Q: How does a binder grip a surface where greasy side chains lie among acidic ones? It has to cover the first without stranding the charges of the second.

A: That is the problem at this site, formed by helices and loops of a putative pterin-4-alpha-carbinolamine dehydratase from an Elusimicrobiota bacterium. All structures and binding effects here are computed, and none is measured.

Q: The target sequence is: MESAQKELSELADLEFTPYHPGSPIPQDEGLSIILDQLGGGWSIDAKRRLVKEFRFKDFREALAFADRVGEFAESVHHHPEITVGWGFAKVSVWTHAIDGLCESDFVFAAKVDALE

The starting binder, a nanobody, is: QVKLEESGGGSVQAGGSLRLSCAASGHSIGYNIVGWFRQVPGKEREGVARILAGSYLTWYADSVRDRFTISQDNAKNTVYLQMNSLKLEDTAIYYCTLRLSSGGGGRVREDVWGQGTQVTVSS

Structure prediction before any mutation:
Amino acid sequence: MESAQKELSELADLEFTPYHPGSPIPQDEGLSIILDQLGGGWSIDAKRRLVKEFRFKDFREALAFADRVGEFAESVHHHPEITVGWGFAKVSVWTHAIDGLCESDFVFAAKVDALE
Amino acid sequence: QVKLEESGGGSVQAGGSLRLSCAASGHSIGYNIVGWFRQVPGKEREGVARILAGSYLTWYADSVRDRFTISQDNAKNTVYLQMNSLKLEDTAIYYCTLRLSSGGGGRVREDVWGQGTQVTVSS
């Protein structure tokens, strides 16, 4: 209880703003720095998606979490892929317009951590 | 070795404007969270504004939204706080902060703080 709340990234405080053409796109070195800021078990996969697997007691809890992520995604008009199974939900997020990652994807991820 | 140097504080009449600067040395601000906090003596520090440097991503406290603007000049390794329409309640010591990455994929645990700059708003 206490440790989960204390481990949230300060990126979660930032206001989500969708990618805007002309915005800086971080290179690999920048992505690594932002990933360190995010923490929390997130990683960047080979397709340049920001991914994390969340663990739960059962399917019901995993599905309930996925629903909260879905509501958040609708509220900011930024949509991840979500895979739900018994005891887990995997979230994969990226910016479609650049087929990759920008800073806003990390803010999205940090706010998803706050939904757990 | 990382140091933050605030400037731009001072006295101003209500309704006036001030611009605070926070120059970082010893470390690049890029892709780190740089922020402003303020403290009225006898009260807790409160967050004012934050920016993920190198990006357009910001946060503002409700009490300053639409009056304060955080911005950056990456070439000067500097973050600014433009404070407009100042009110008596904005009187405080303003601190700049830089949240350094801890490395290894962990949470940022290292905060660097400036010495603070006084802002005084009078009627």
């Amino acid at each position: 209880m206490e440790s989960a709340q204390k481990e949230l990234s300060e990126l979660a405080d930032l206001e989500f703003t969708p990618y805007h053409p002309g915005s800086p796109i971080p290179q690999d070195e920048g992505l690594s720095i932002i990933l360190d800021q995010l923490g929390g078990g997130w990683s960047i996969d080979a397709k340049r998606r920001l991914v994390k697997e969340f663990r739960f007691k059962d399917f019901r809890e995993a599905l309930a979490f996925a629903d909260r992520v879905g509501e958040f995604a609708e509220s900011v008009h930024h949509h991840p892929e979500i895979t739900v199974g018994w005891g887990f939900a995997k979230v994969s997020v990226w910016t479609h317009a650049i087929d990759g990652l920008c800073e806003s994807d990390f803010v999205f991820a940090a706010k998803v951590d706050a939904l757990e | 070795q990382v140091k933050l140097e605030e400037s731009g504080g001072g006295s101003v009449q209500a309704g006036g404007s001030l611009r605070l600067s926070c120059a970082a040395s010893g470390h690049s601000i890029g892709y780190n969270i740089v922020g402003w906090f303020r403290q009225v003596p006898g009260k807790e520090r409160e967050g004012v504004a934050r920016i993920l440097a190198g990006s357009y991503l910001t946060w503002y406290a409700d009490s300053v939204r639409d009056r304060f603007t955080i911005s950056q000049d990456n070439a000067k390794n500097t973050v600014y706080l433009q404070m407009n329409s100042l009110k008596l309640e904005d009187t405080a010591i303003y601190y700049c902060t830089l949240r350094l990455s801890s490395g290894g994929g962990g949470r940022v645990r290292e905060d660097v703080w400036g010495q603070g700059t006084q802002v005084t708003v009078s009627s």

Numbering runs sequentially along each chain, with no antibody scheme. Each design is compared with the incumbent, the best so far. Take L52→P in CDR2, where the leucine rests against target L11 and E103. Would it be expected to raise or lower binding?

A: Lower it, most likely, and by a lot. The binder no longer has a reliably predicted placement. Proline shortens the side chain and removes a backbone NH, so it may both empty the contact and distort CDR2. The starting binder remains the incumbent.

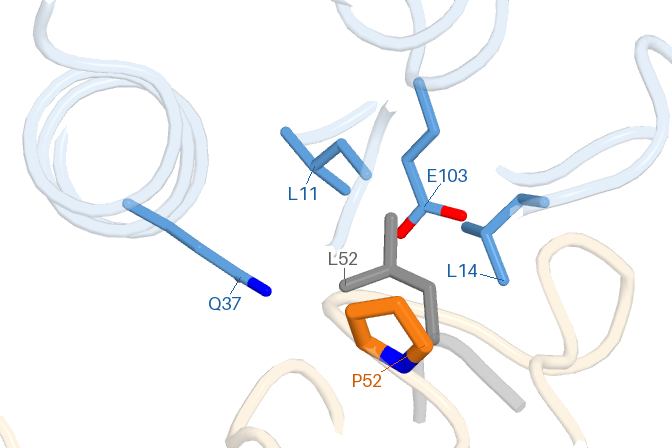
Binder edit L52→P near target L11, L14, Q37 and E103, with the old side chain gray, the new one orange and target residues blue. In every panel, a dashed line is a polar contact in that particular model; the text goes by what most predictions agree on, which may be fewer bonds.

Q: In N32→I/R107→G, the CDR1 asparagine hydrogen-bonds to target Q37, and the CDR3 arginine grazes target E7. Does the pair improve recognition?

A: Yes, predicted recognition improves, and this becomes the incumbent. Binder I32 lightly touches target I33 and Q37, while G107 makes no lasting contact. Binder I33 gains target L14, although binder R99 loses its salt bridge to target E10. CDR1 may sit better on the hydrophobic patch, but neither edit can be credited alone.

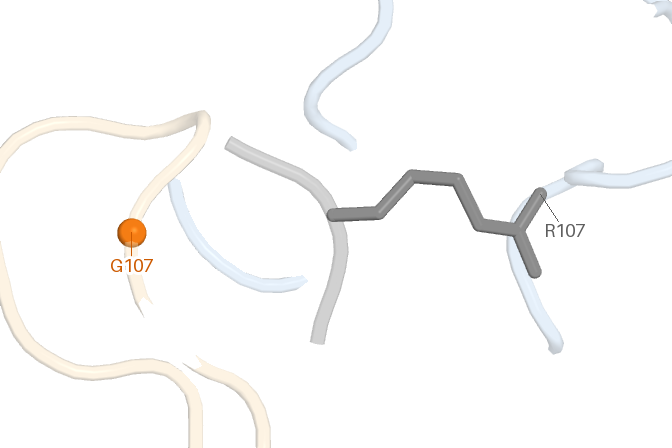
Binder edit R107→G, with the old binder laid onto the new pose and no target residue close enough to draw.

Q: Binder S102, in CDR3, has no steady contact with the target. What is the effect of S102→F?

A: Neutral, by prediction. The phenylalanine finds no lasting partner either, and a hydrophobic ring presumably earns nothing without a surface to cover. Serine stays.

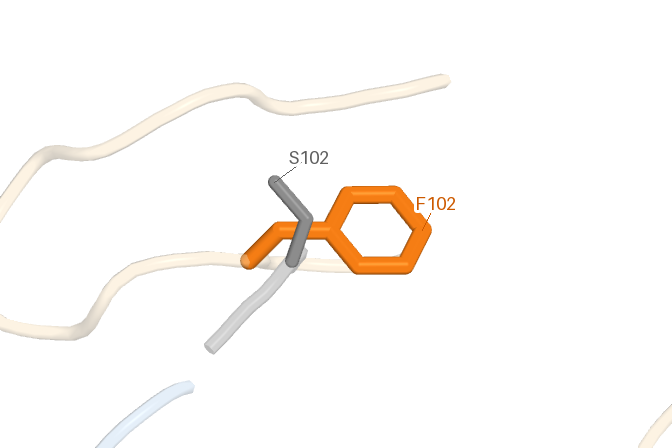
Binder edit S102→F, with no target residue close enough to draw.

Q: Binder Y31 in CDR1 lies across target P26, G30, I33, I34 and E103, and R50 in CDR2 forms a salt bridge with target D13. If the binder carried Y31→I/R50→K, would binding get stronger?

A: No, it is predicted to weaken sharply, so both edits are dropped. I31 has no stable contact, and K50 only brushes target D13 and L14. Contacts shift elsewhere too, with binder I33 losing target L11. Isoleucine lacks the ring's broad face and lysine lacks arginine's forked hydrogen-bonding tip, so either could be responsible.

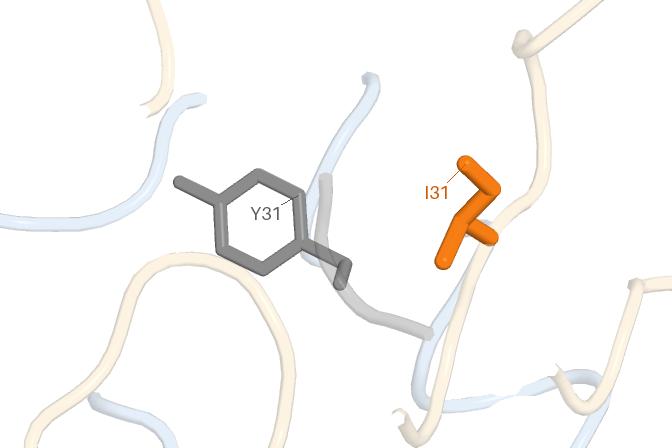
Binder edit Y31→I, with the old binder laid onto the new pose and no target residue close enough to draw.

Q: Consider I33→K/L57→W. Binder I33 nestles against target E10, L11 and L14, and L57 in CDR2 against target T17 and E103. Worth it?

A: Probably not; binding is predicted to fall steeply, and no dependable bound arrangement emerges. Lysine brings a charge up to two leucines, while tryptophan may crowd its space. Their effects cannot be separated, and the incumbent stands.

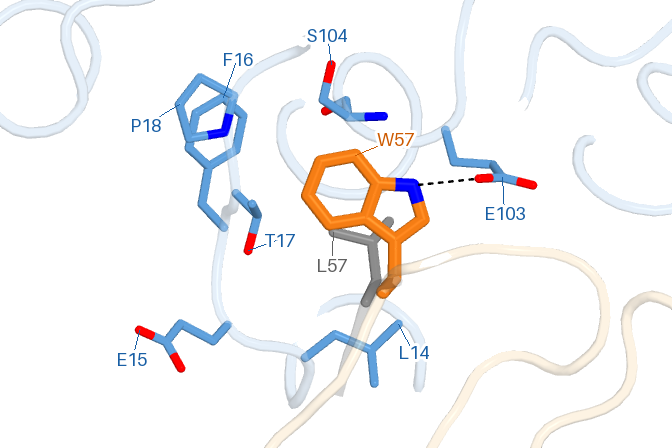
Binder edit L57→W near target L14, E15, F16, T17, P18, E103 and S104.

Q: Binder L52 still leans on target L11 and E103. Would L52→K be expected to raise or lower binding?

A: Lower it greatly, most likely. Again the complex cannot be modelled with confidence, and leucine stays. A nearby glutamate might seem to invite lysine, but this result and the proline one suggest that the position needs leucine's nonpolar bulk.

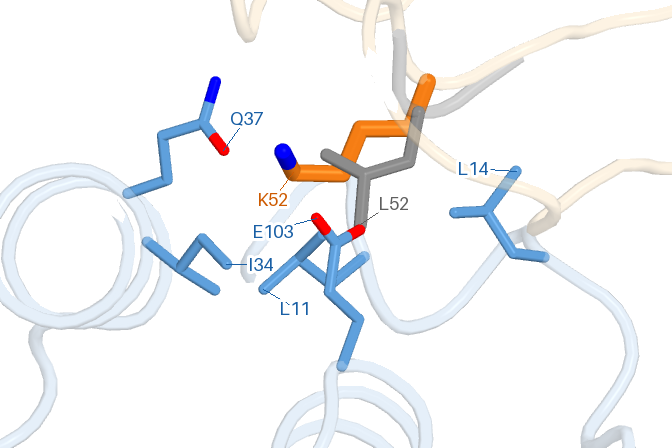
Binder edit L52→K near target L11, L14, I34, Q37 and E103.

Q: Binder S101 in CDR3 now just skims target D36 and Q37. Does S101→P improve recognition?

A: Yes, recognition improves in the prediction, giving a new incumbent. The proline itself only brushes target I33 and D36. Around it, backbone hydrogen bonds appear from binder Y31 and I33 to target Q37, and from binder S102 to target D36. Proline restricts the backbone and may hold CDR3 in a shape that helps both loops settle.

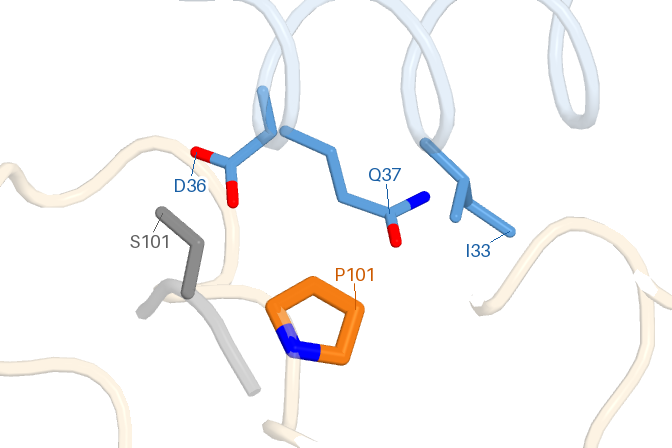
Binder edit S101→P near target I33, D36 and Q37.

Q: In L57→K/P101→S, the leucine contacts target T17 and E103, and the proline lightly meets target I33 and D36. What is the effect?

A: Negative, as predicted, so neither is kept. K57 hydrogen-bonds to target T17 and S104, and S101 rests on D36. However, binder S102 loses its hydrogen bonds to target D36, and binder R109 leaves target Q37. Undoing the helpful proline may explain the loss, so the lysine's own effect is unclear.

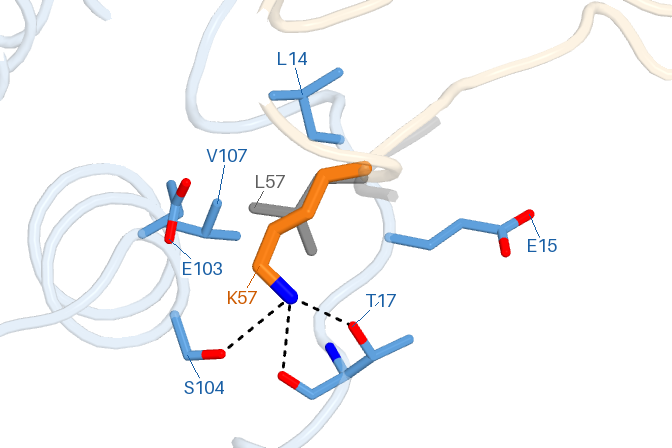
Binder edit L57→K near target L14, E15, T17, E103, S104 and V107.

Q: Binder L57 sits against target T17 and E103, while R109 in CDR3 forms a salt bridge with target E10 and touches Q37. With L57→F/R109→E, would binding get stronger?

A: No, it is expected to weaken instead, and the incumbent holds. F57 reaches further, adding target L14, F16, S104 and V107, but E109 loses steady contact. Binder I33 also leaves target L14. Reversing a charge near E10 plausibly costs more than the ring gains, although the pair cannot establish that.

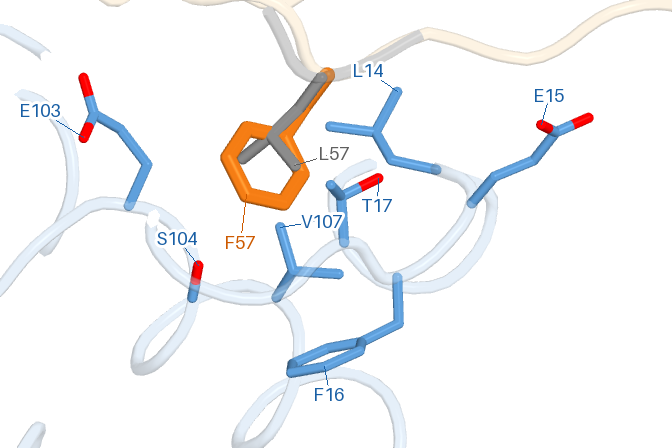
Binder edit L57→F near target L14, E15, F16, T17, E103, S104 and V107.

Q: Consider G30→A/S55→N. Binder G30 in CDR1 grazes target I33, and S55 in CDR2 sits against target E103. Worth it?

A: Probably not; a fall in binding is predicted, and the pair is set aside. A30 keeps the same faint contact, while N55 adds a hydrogen bond to E103. The contacts don't explain the loss, though a new hydrogen bond need not repay the cost of stripping water from its partners.

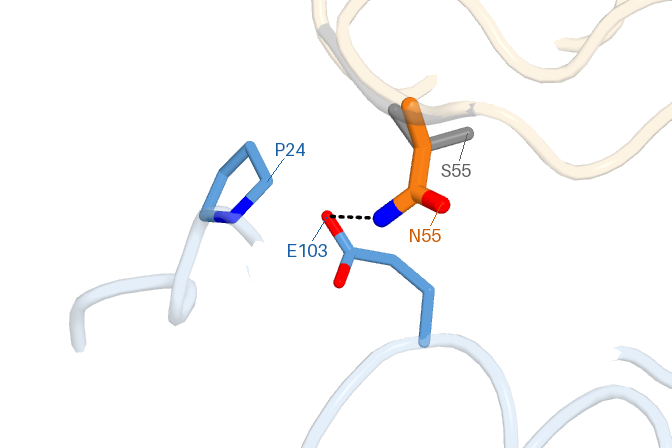
Binder edit S55→N near target P24 and E103.

Q: Would R109→Y, replacing the arginine that pairs with target E10 and touches Q37, be expected to raise or lower binding?

A: Lower it, most likely. Tyrosine stays against Q37 and hydrogen-bonds to its backbone, but the salt bridge is gone. Binder S102 also loses its bonds to target D36, and binder I33 loses target L14. Together with the glutamate variant, this suggests that a positive charge suits this position. Arginine stays.

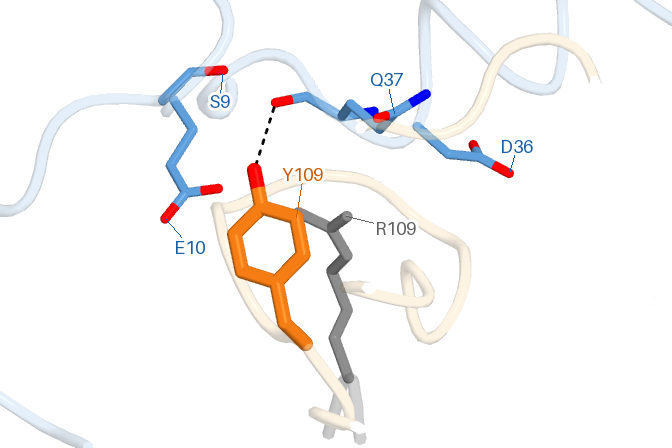
Binder edit R109→Y near target S9, E10, D36 and Q37.

Q: Binder I32 makes only glancing contact with target I33 and Q37. Does I32→S improve recognition?

A: No, predicted recognition worsens greatly, so isoleucine is retained. Serine still skims Q37, but its neighbors suffer: binder Y31 loses target P26, and binder I33 loses target L14 and its backbone bond to Q37. Binder D111 also ends up near the like-charged target E10. The isoleucine may matter mainly by supporting CDR1's shape.

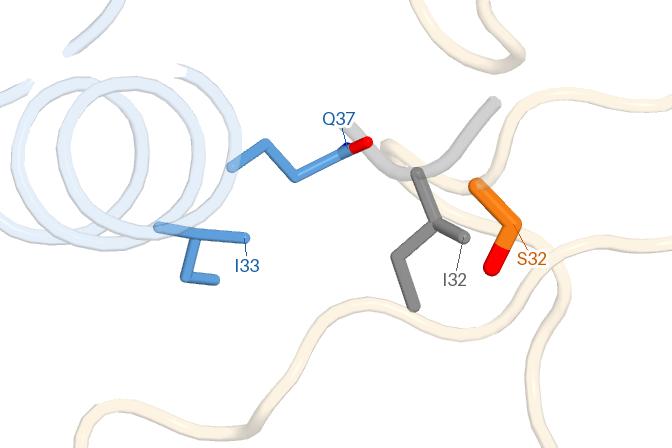
Binder edit I32→S near target I33 and Q37.

Q: And I32→D, replacing that same light contact with target I33 and Q37? What is the effect?

A: Negative, and the predicted loss is large. Aspartate only brushes Q37, and binder Y31 and I33 lose the same contacts as with serine. Since neutral and charged replacements do similar damage, the missing hydrophobic bulk is a likelier cause than charge. The incumbent is unchanged.

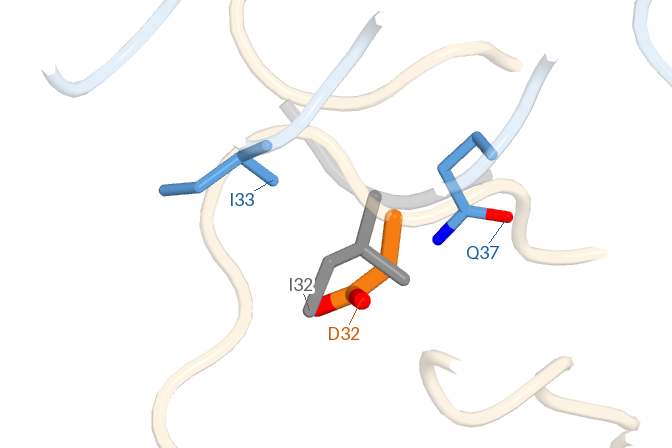
Binder edit I32→D near target I33 and Q37.

Q: In the incumbent's CDR3, R99 again has a salt bridge with target E10, and G103 just reaches target D36. With R99→G/G103→L, would binding get stronger?

A: No, it would weaken in the model, and both are discarded. G99 merely grazes target Q37, and L103 finds no steady partner. Binder S102 loses its bonds to target D36, and binder D111 approaches target E10. Lost charge pairing or altered loop flexibility could each account for this.

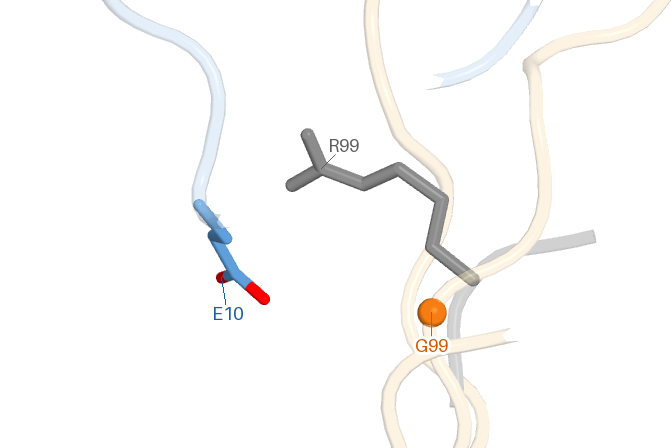
Binder edit R99→G near target E10.

Q: Consider S55→T, where the binder's serine lies against target E103. Worth it?

A: Probably not; binding is predicted to fall, so serine remains. Threonine keeps the E103 contact, leaving no obvious explanation. Both threonine and the earlier asparagine are larger than serine, so space may be tight, though asparagine came with another edit.

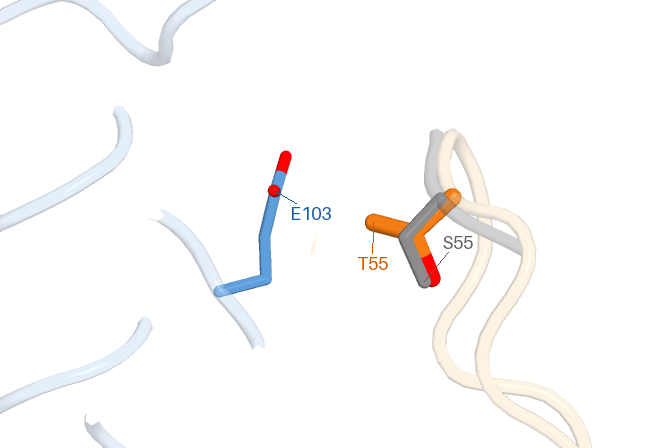
Binder edit S55→T near target E103.

Q: Binder G30 has just its faint contact with target I33. Would G30→L be expected to raise or lower binding?

A: Raise it, most likely, and this becomes the incumbent. Leucine itself still only grazes target I33, but binder P101 now settles against that residue. The benefit may be indirect, through how the loops sit. It also suggests that losing glycine was not the trouble in G30→A/S55→N.

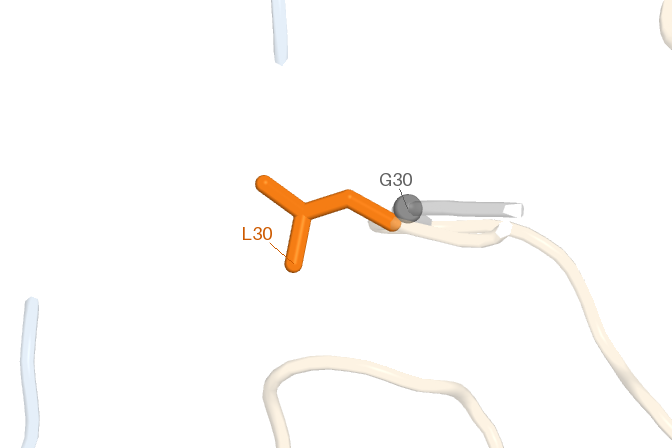
Binder edit G30→L, with no target residue close enough to draw.

Q: Binder W59 in CDR2 covers target D13 and L14. Does W59→Q improve recognition?

A: No; predicted recognition is essentially unaffected, and tryptophan stays. Glutamine keeps both contacts and adds target E15, while binder P101 loses its snug fit on target I33. An aromatic ring seems unnecessary at this acidic edge.

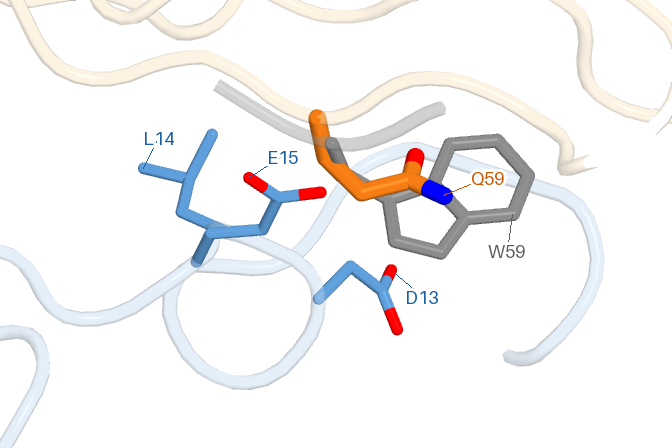
Binder edit W59→Q near target D13, L14 and E15.

Q: Binder T58 in CDR2 shares a backbone-to-backbone hydrogen bond with target E15. What is the effect of T58→S?

A: Neutral, according to the prediction, so threonine is kept. Serine makes the same bond, which presumably has little need of the side chain's methyl group.

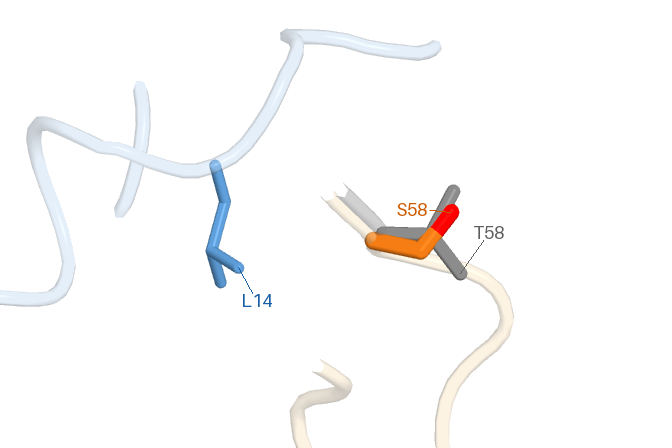
Binder edit T58→S near target L14.

Q: Which design comes out best overall?

A: The one carrying G30→L/N32→I/S101→P/R107→G. It is predicted to bind far better than the starting nanobody, with a confidently modelled interface.

Its sequence is: QVKLEESGGGSVQAGGSLRLSCAASGHSILYIIVGWFRQVPGKEREGVARILAGSYLTWYADSVRDRFTISQDNAKNTVYLQMNSLKLEDTAIYYCTLRLPSGGGGGVREDVWGQGTQVTVSS

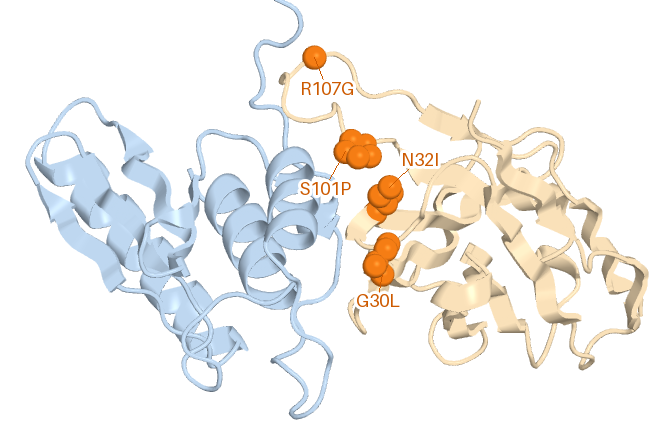
The whole final complex, with the target pale blue, the binder pale orange and side chains that differ from the start as orange spheres.

Q: What does this target want from a binder?

A: The predictions favor a hydrophobic center. Binder Y31 spreads its ring over target P26, G30, I33 and I34, binder I33 covers target L11 and L14, and leucine is preferred at binder 52. In CDR2, Y56 and L57 extend the contact along the target loop around T17. Binder L30, I32 and P101 appear to help largely by positioning the loops, with backbone hydrogen bonds reaching target D36 and Q37.

At the acidic rim, the model pairs binder R50 with target D13, R109 with E10 and framework R65 with E15, though only R109 is varied alone. Binder 55 seems best kept small, while 58 accepts serine and 59 accepts glutamine.

The predictions argue against proline or lysine at binder 52, small polar residues at 32, and giving up the positive charge at 109. They also give no reason to value an added ring or hydrogen bond for its own sake, especially when neighboring contacts are lost.